Substitutions in a nanobody designed against ThiS

The starting design was a 117-residue nanobody (VHH) modelled against one face of the thiamine biosynthesis protein ThiS. Structures and outcomes alike were computed, not measured: each comparison came from scoring the interface of a predicted complex.

Target: MLQNRVVSGQRGNMPKTIMIRLNGEEYSTGAATLAGLISELGLEQRMIAIERNLEVVPKSQYASTPLITGDRIELVHMIGGG

Starting design: QVQLVESGGGLVQSGDSLRLSCTASGRNFIALKMGWYRQAPGKRRELVADISLIGSTNYADSVKGRFTISRDNTKDTVYLQMNSLKPEDTAVYYCNARLLGETEEYWGKGTQVTVSS

Folding the sequences together gives this model.
């Protein structure tokens, strides 16, 4: 049998790396969704809003919102709202 | 309101290492950029290093290769590992942060680093 294909530092389901712009800064991410991005940045427990390509994405949709190369992501403070 | 509290300063000898820490505390904030400035007696405050939310770093030429900045977003803490310290590194080191949604910068009270020959 061939060598274990997971051993060389890659796993069978490693996410693709894509280039996005996060608050004006280019960022190479392995995250596939907005939820994955927020987890990667350590921000899961923060009160934020996200704009993707100038449209607000509700938190309920983070896990179902795919990221693609060229996406413009803006993290925005959730202050004052009701 | 966000408060920045530095720690880790002290008196060391030339060639020694020190690690500075700065923790931001407050309600419902994200630090887009955190960093360290220093001010020696009779000199202007100067950038030492800063680091963005995604980990992009910037260093003053005088510290490149000797100092390393890092951050832990889950703790709102920035670190400065200072190796191969020289007497010229003697200064008060100030933590600095720029927050999401704000144009103003926040500053700590500073921590003294003194490097003797």
């Amino acid at each position: 049998m061939l060598q274990n294909r997971v051993v060389s530092g890659q796993r069978g389901n490693m996410p693709k790396t894509i280039m996005i712009r996060l608050n004006g800064e280019e960022y190479s991410t392995g995250a596939a969704t907005l939820a994955g991005l927020i987890s990667e940045l350590g921000l899961e427990q923060r009160m934020i809003a996200i704009e993707r390509n100038l449209e607000v994405v509700p938190k309920s949709q983070y896990a179902s919102t795919p990221l693609i190369t060229g996406d413009r992501i803006e993290l925005v403070h959730m202050i004052g709202g009701g | 309101q966000v408060q920045l509290v530095e720690s880790g300063g002290g008196l060391v000898q030339s060639g020694d290492s020190l690690r500075l820490s700065c923790t931001a505390s407050g309600r419902n904030f994200i630090a887009l950029k955190m960093g360290w400035y220093r001010q020696a007696p009779g000199k202007r405050r100067e950038l030492v290093a800063d680091i963005s939310l995604i980990g992009s770093t910037n260093y003053a030429d005088s510290v490149k290769g000797r100092f390393t900045i890092s951050r832990d977003n889950t703790k709102d803490t920035v670190y400065l590992q200072m190796n191969s310290l020289k007497p010229e590194d003697t200064a008060v080191y100030y933590c600095n942060a720029r927050l999401l949604g704000e144009t103003e910068e926040y500053w700590g009270k500073g921590t003294q680093v003194t490097v003797s020959s």

Numbering ran sequentially along each chain, without an antibody scheme. In the binder's CDR1, Asn28 hydrogen-bonded to the backbone of target Met47 and Met78, while Ile30 lay against target Leu43, Arg46 and Ile48. In CDR2, Ser52 and Ser56 hydrogen-bonded to target Glu25, and Ile54 rested on Glu25 and Tyr27. Leu100 of CDR3 covered the target strand from Leu75 to His77. The framework also took part, with Asn73 and Thr74 near target Leu41 and Gly42, and Asp76 in a salt bridge with target Arg46. Each design was built on the best one so far, called the baseline.

Design 1. Ser56 to Lys scored about level with the baseline. The serine's hydrogen bond to target Glu25 was lost, and the lysine only grazed that residue, forming no salt bridge despite its opposite charge. Binder Leu53 gained contact with target Leu43. The substitution was not kept.

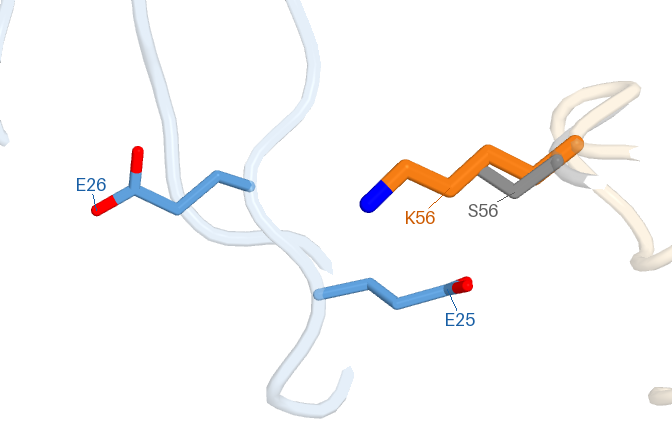
Ser56 to Lys beside target Glu25 and Glu26, with the old side chain gray, the new one orange and target residues blue. In every panel, a dashed line is a polar contact in that particular model; the text counts only contacts that most of the models share.

Design 2. Leu100 to Gly left the score essentially unchanged. Removing the side chain gave up nearly all its contact with target Leu75, Val76 and His77. CDR1 shifted its contacts, perhaps in compensation: Phe29 and Ile30 engaged His77, although Ile30 left target Leu43 and Arg46 and Asn28 lost its backbone bond to His77. Leu100 stayed.

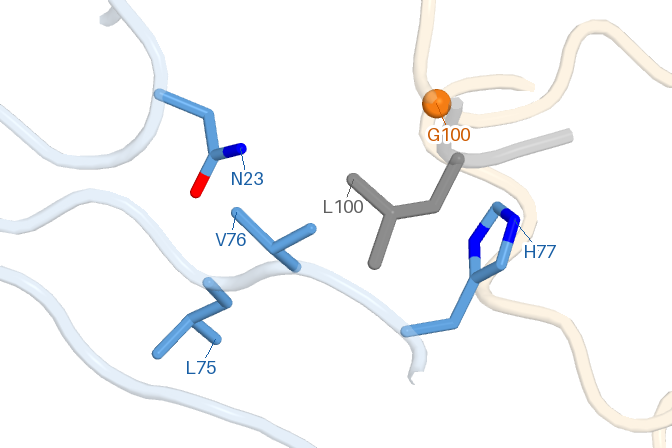
Leu100 to Gly with target Asn23, Leu75, Val76 and His77.

Design 3. Leu53 to Asn was inferior by the score, and the complex could no longer be predicted reliably. The leucine had only brushed target Leu41, Leu43 and Leu75, so lost contacts explained little. A polar amide may have been costly to place among those hydrophobic side chains. Leu53 was retained.

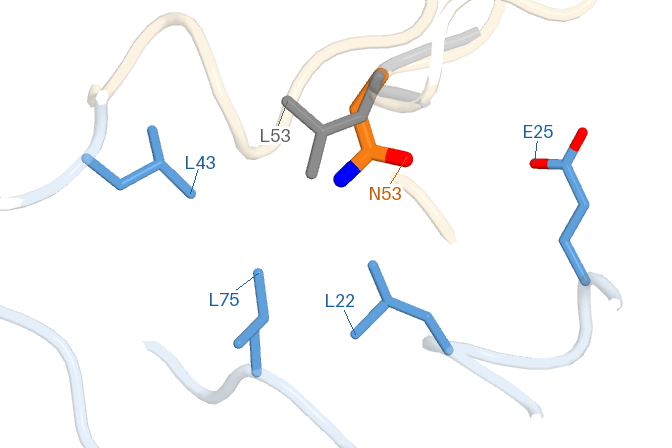
Leu53 to Asn, laid onto the baseline pose, near target Leu22, Glu25, Leu43 and Leu75.

Design 4. Ser52 to Ala, Ser56 to Met and Leu100 to Gly together gave an inferior score and no dependable pose. Both hydroxyls that had bonded to target Glu25 were gone, along with the leucine over target Leu75 to His77. Gly100 had been tolerated alone, which cast suspicion on the serine changes or the combination. None was carried forward.

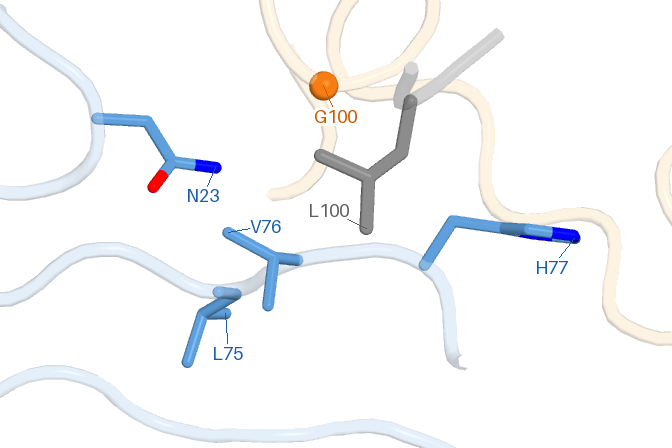
Leu100 to Gly, one of three substitutions, with target Asn23, Leu75, Val76 and His77.

Design 5. Ser56 to Gly made no clear difference to the score and was dropped. The hydrogen bond to target Glu25 disappeared again, and binder Ile30 lost contact with target Leu43 and Arg46. Since both lysine and glycine were tolerated, that bond appeared dispensable, at least with Ser52 present.

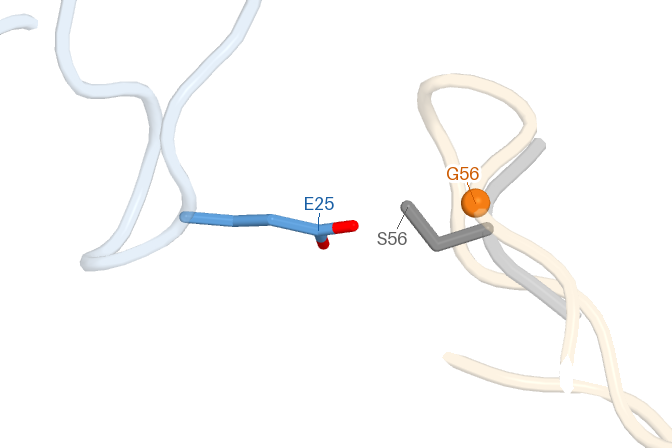
Ser56 to Gly next to target Glu25.

Design 6. With Asn28 changed to Asp, the design was comparable by the score. The asparagine had bonded to the backbone of target Met47 and Met78, and through its own backbone to His77. The aspartate, which lacks the amide donor, instead leaned on target Ile79. The baseline kept Asn28.

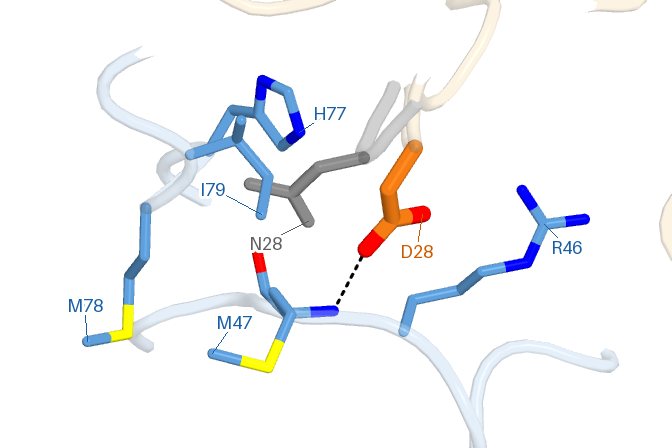
Asn28 to Asp among target Arg46, Met47, His77, Met78 and Ile79.

Design 7. Asn28 to Val roughly tied with the baseline. Valine made no lasting contact with the target, and binder Ile30 also lost target Ile48. The asparagine's hydrogen bonds therefore seemed to add little net benefit in this setting. The valine was not adopted.

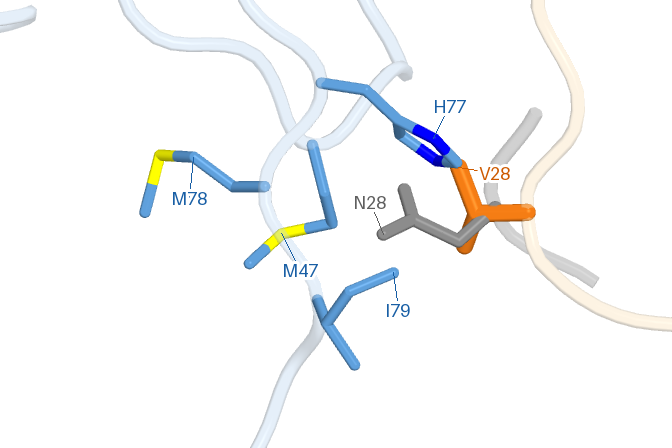
Asn28 to Val with target Met47, His77, Met78 and Ile79.

Design 8. Ile30 to Arg proved inferior by the score, and the nanobody's placement became uncertain. Isoleucine had nestled against target Leu43, Arg46 and Ile48. A long, positive side chain probably suited neither the two hydrophobic residues nor the like charge of Arg46. The substitution was discarded.

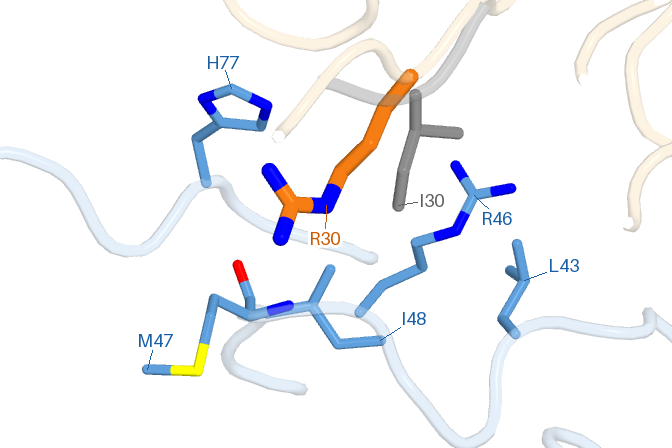
Ile30 to Arg, laid onto the baseline pose, with target Leu43, Arg46, Met47, Ile48 and His77.

Design 9. Leu53 to Lys gave an inferior design by the score, without a trustworthy pose. Both a neutral polar residue and a charged one had now fared poorly beside target Leu41, Leu43 and Leu75. This suggested that the site needed a nonpolar occupant even where direct contact was light. Leu53 remained.

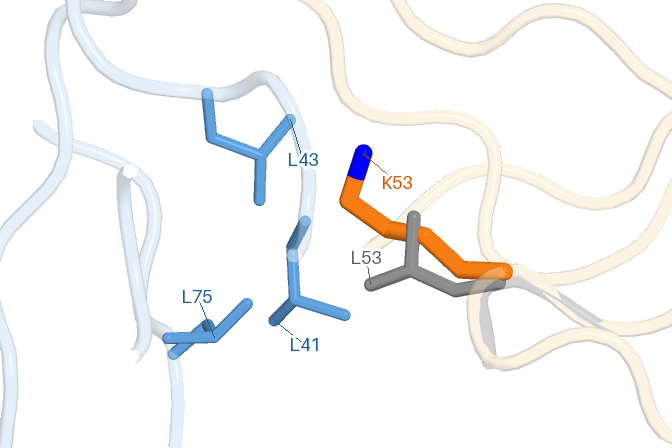
Leu53 to Lys, laid onto the baseline pose, near target Leu41, Leu43 and Leu75.

Design 10. For Ile54 to Asn, the score was inferior and the substitution was set aside. No reliable complex emerged. Isoleucine had lain against target Glu25 and the ring of Tyr27, and the similarly sized amide likely lacked the nonpolar surface for that contact.

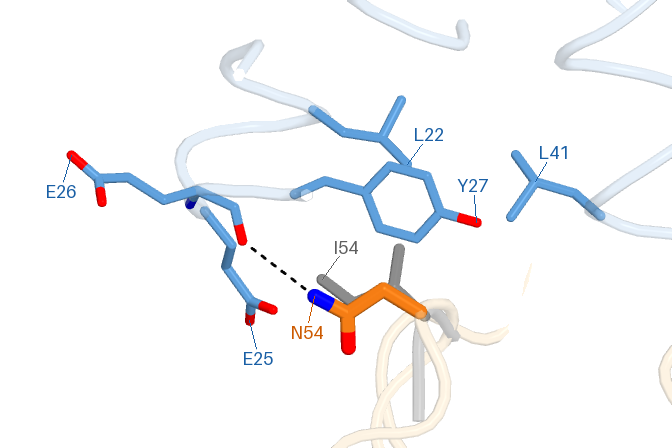
Ile54 to Asn with target Leu22, Glu25, Glu26, Tyr27 and Leu41.

Design 11. Ile54 to Val was superior by the score. Valine preserved the contacts with target Glu25 and Tyr27 and added one with Leu22. Being a carbon shorter but still branched and hydrophobic, it may have settled more closely against these strands. This design became the baseline.

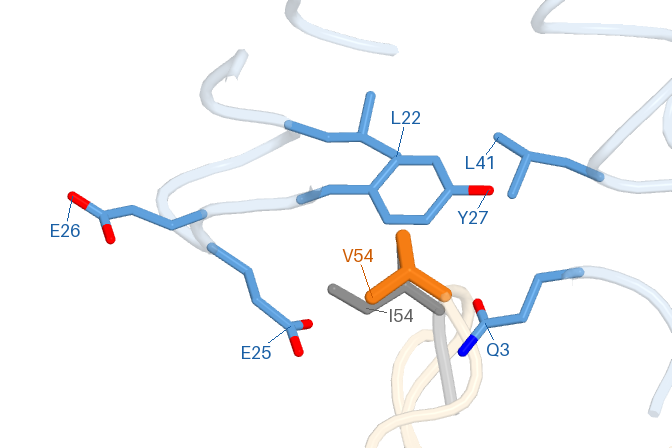
Ile54 to Val with target Gln3, Leu22, Glu25, Glu26, Tyr27 and Leu41.

Design 12. Asn28 to Asp, Phe29 to Leu and Arg98 to Lys jointly produced a superior score, and all three were carried forward. In the Val54 baseline, Asn28 had only skimmed the target, whereas Asp28 rested on target Met47. Leu29 kept the backbone hydrogen bond to target Arg46, position 98 made no persistent contact before or after, and binder Leu32 reached target Asn23. No single substitution could be credited, and Asp28 alone had earlier been neutral.

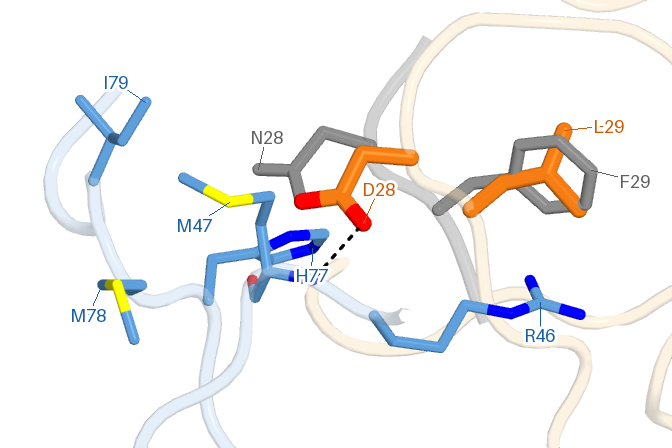
Asn28 to Asp and Phe29 to Leu with target Arg46, Met47, His77, Met78 and Ile79.

Design 13. Val54 to Tyr was far inferior by the score and left no credible pose. The large aromatic ring probably could not fit where valine met target Glu25 and Tyr27. Read alongside asparagine and isoleucine, this pointed to a site suited to a small aliphatic side chain. Val54 stayed.

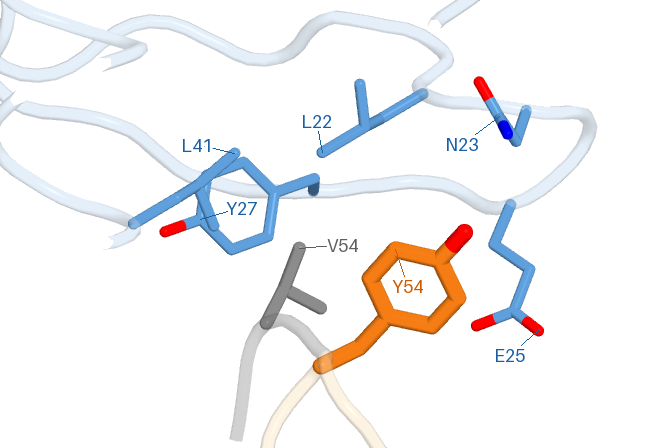
Val54 to Tyr with target Leu22, Asn23, Glu25, Tyr27 and Leu41.

Design 14. The score hardly moved for Leu32 to Met. Methionine lay against target Asn23 as leucine had, so its greater length and flexibility offered no evident advantage. The baseline was unchanged.

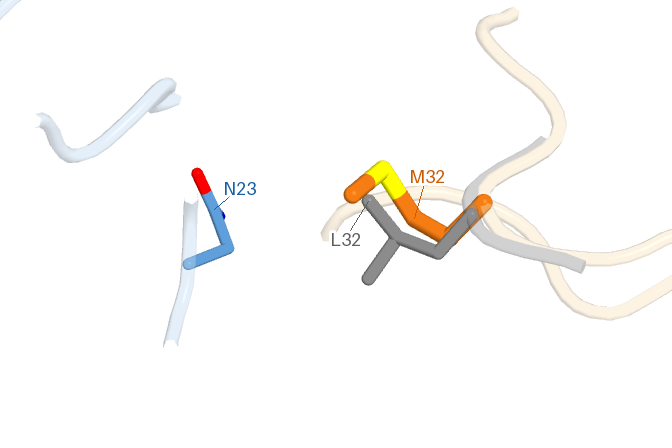
Leu32 to Met beside target Asn23.

Design 15. Ile30 to Val came out superior by the score and became the baseline. Valine held on to target Leu43 and Arg46 but gave up Ile48. Binder Asp28 gained contact with target Arg46 and a hydrogen bond to His77, and binder Leu53 settled against Leu43. Meanwhile Leu32 lost target Asn23, and Leu100 lost a backbone bond to His77. The smaller side chain may have let its neighbors seat better.

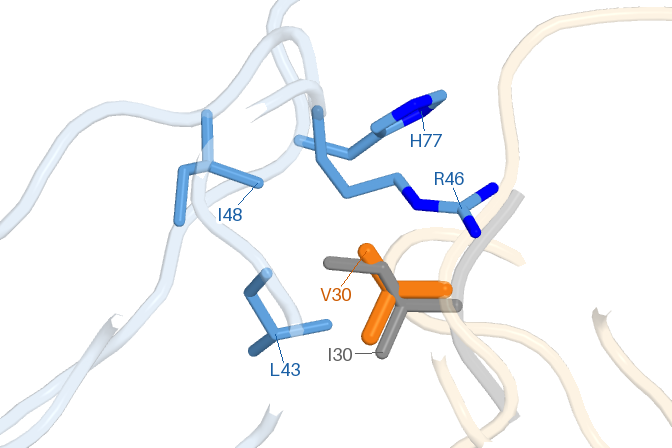
Ile30 to Val with target Leu43, Arg46, Ile48 and His77.

Design 16. Asp28 to Asn, Glu104 to Pro and Glu105 to Asp were together inferior by the score and were not kept. Asn28 retained the contacts with target Met47 and the backbone bond to His77, but lost the side-chain bond to His77 and the contact with Arg46. Binder Asn73 also stopped resting on target Leu41. Positions 104 and 105 had no stable target contact in either design, though proline could have altered CDR3, so the cause was not isolated.

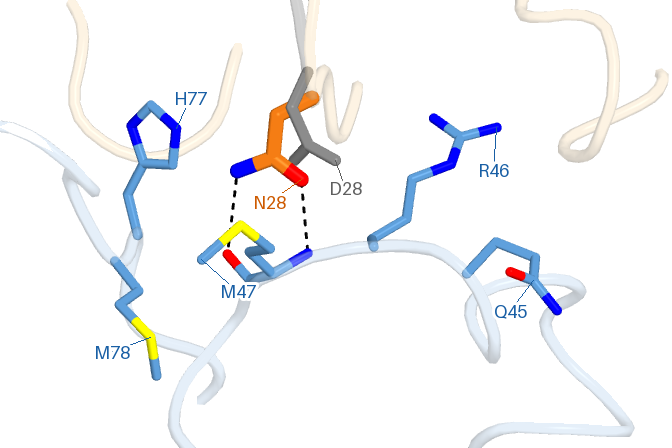
Asp28 to Asn with target Gln45, Arg46, Met47, His77 and Met78.

Design 17. Combining Asp28 to Glu, Val30 to Thr and Ser52 to Arg gave a far inferior score. The longer Glu28 lost the side-chain bond to target His77, and the more polar Thr30 kept Leu43 but lost Arg46. Arg52 formed a salt bridge with target Glu25, yet binder Val54 lost its contact with that residue. Framework Asn73 and Thr74 also lost contacts with target Leu41 and Arg46, respectively. The salt bridge evidently did not offset the losses, whose blame could not be divided. The baseline stood.

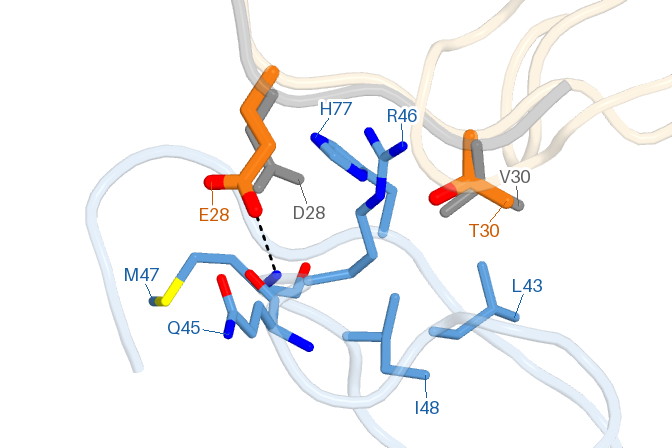
Asp28 to Glu and Val30 to Thr with target Leu43, Gln45, Arg46, Met47, Ile48 and His77.

The best overall was design 15, which carried Asp28, Leu29, Val30, Val54 and Lys98. It was far superior to the starting design by the score, and its interface was predicted with confidence.

Final design: QVQLVESGGGLVQSGDSLRLSCTASGRDLVALKMGWYRQAPGKRRELVADISLVGSTNYADSVKGRFTISRDNTKDTVYLQMNSLKPEDTAVYYCNAKLLGETEEYWGKGTQVTVSS

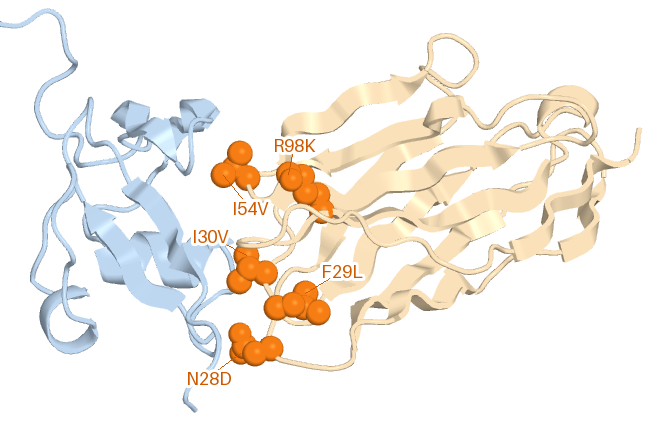
The final complex, with the target pale blue, the binder pale orange and side chains differing from the start as orange spheres.

Against ThiS, the predictions favored compact aliphatic side chains at three binder positions: valine at 30 against target Leu43 and Arg46, leucine at 53 against Leu43, and valine at 54 against Leu22, Glu25 and Tyr27. Shortening isoleucine to valine helped at both 30 and 54.

Polar contacts surrounded this core. The favored arrangement had Asp28 bonded to target Met47 and His77, and Ser52 bonded to Glu25, although neither was shown to be essential on its own. Target Arg46 was held by the backbones of binder Leu29, Asn73 and Thr74 and by a salt bridge from Asp76; the three framework residues were never varied. Binder positions 32, 56 and 100 tolerated the single substitutions tried.

The predictions argued against polar or charged residues at 53, arginine at 30, and an amide or a bulky ring at 54. They also gave no support to adding positive charge opposite target Glu25, favoring close nonpolar fit over an extra salt bridge.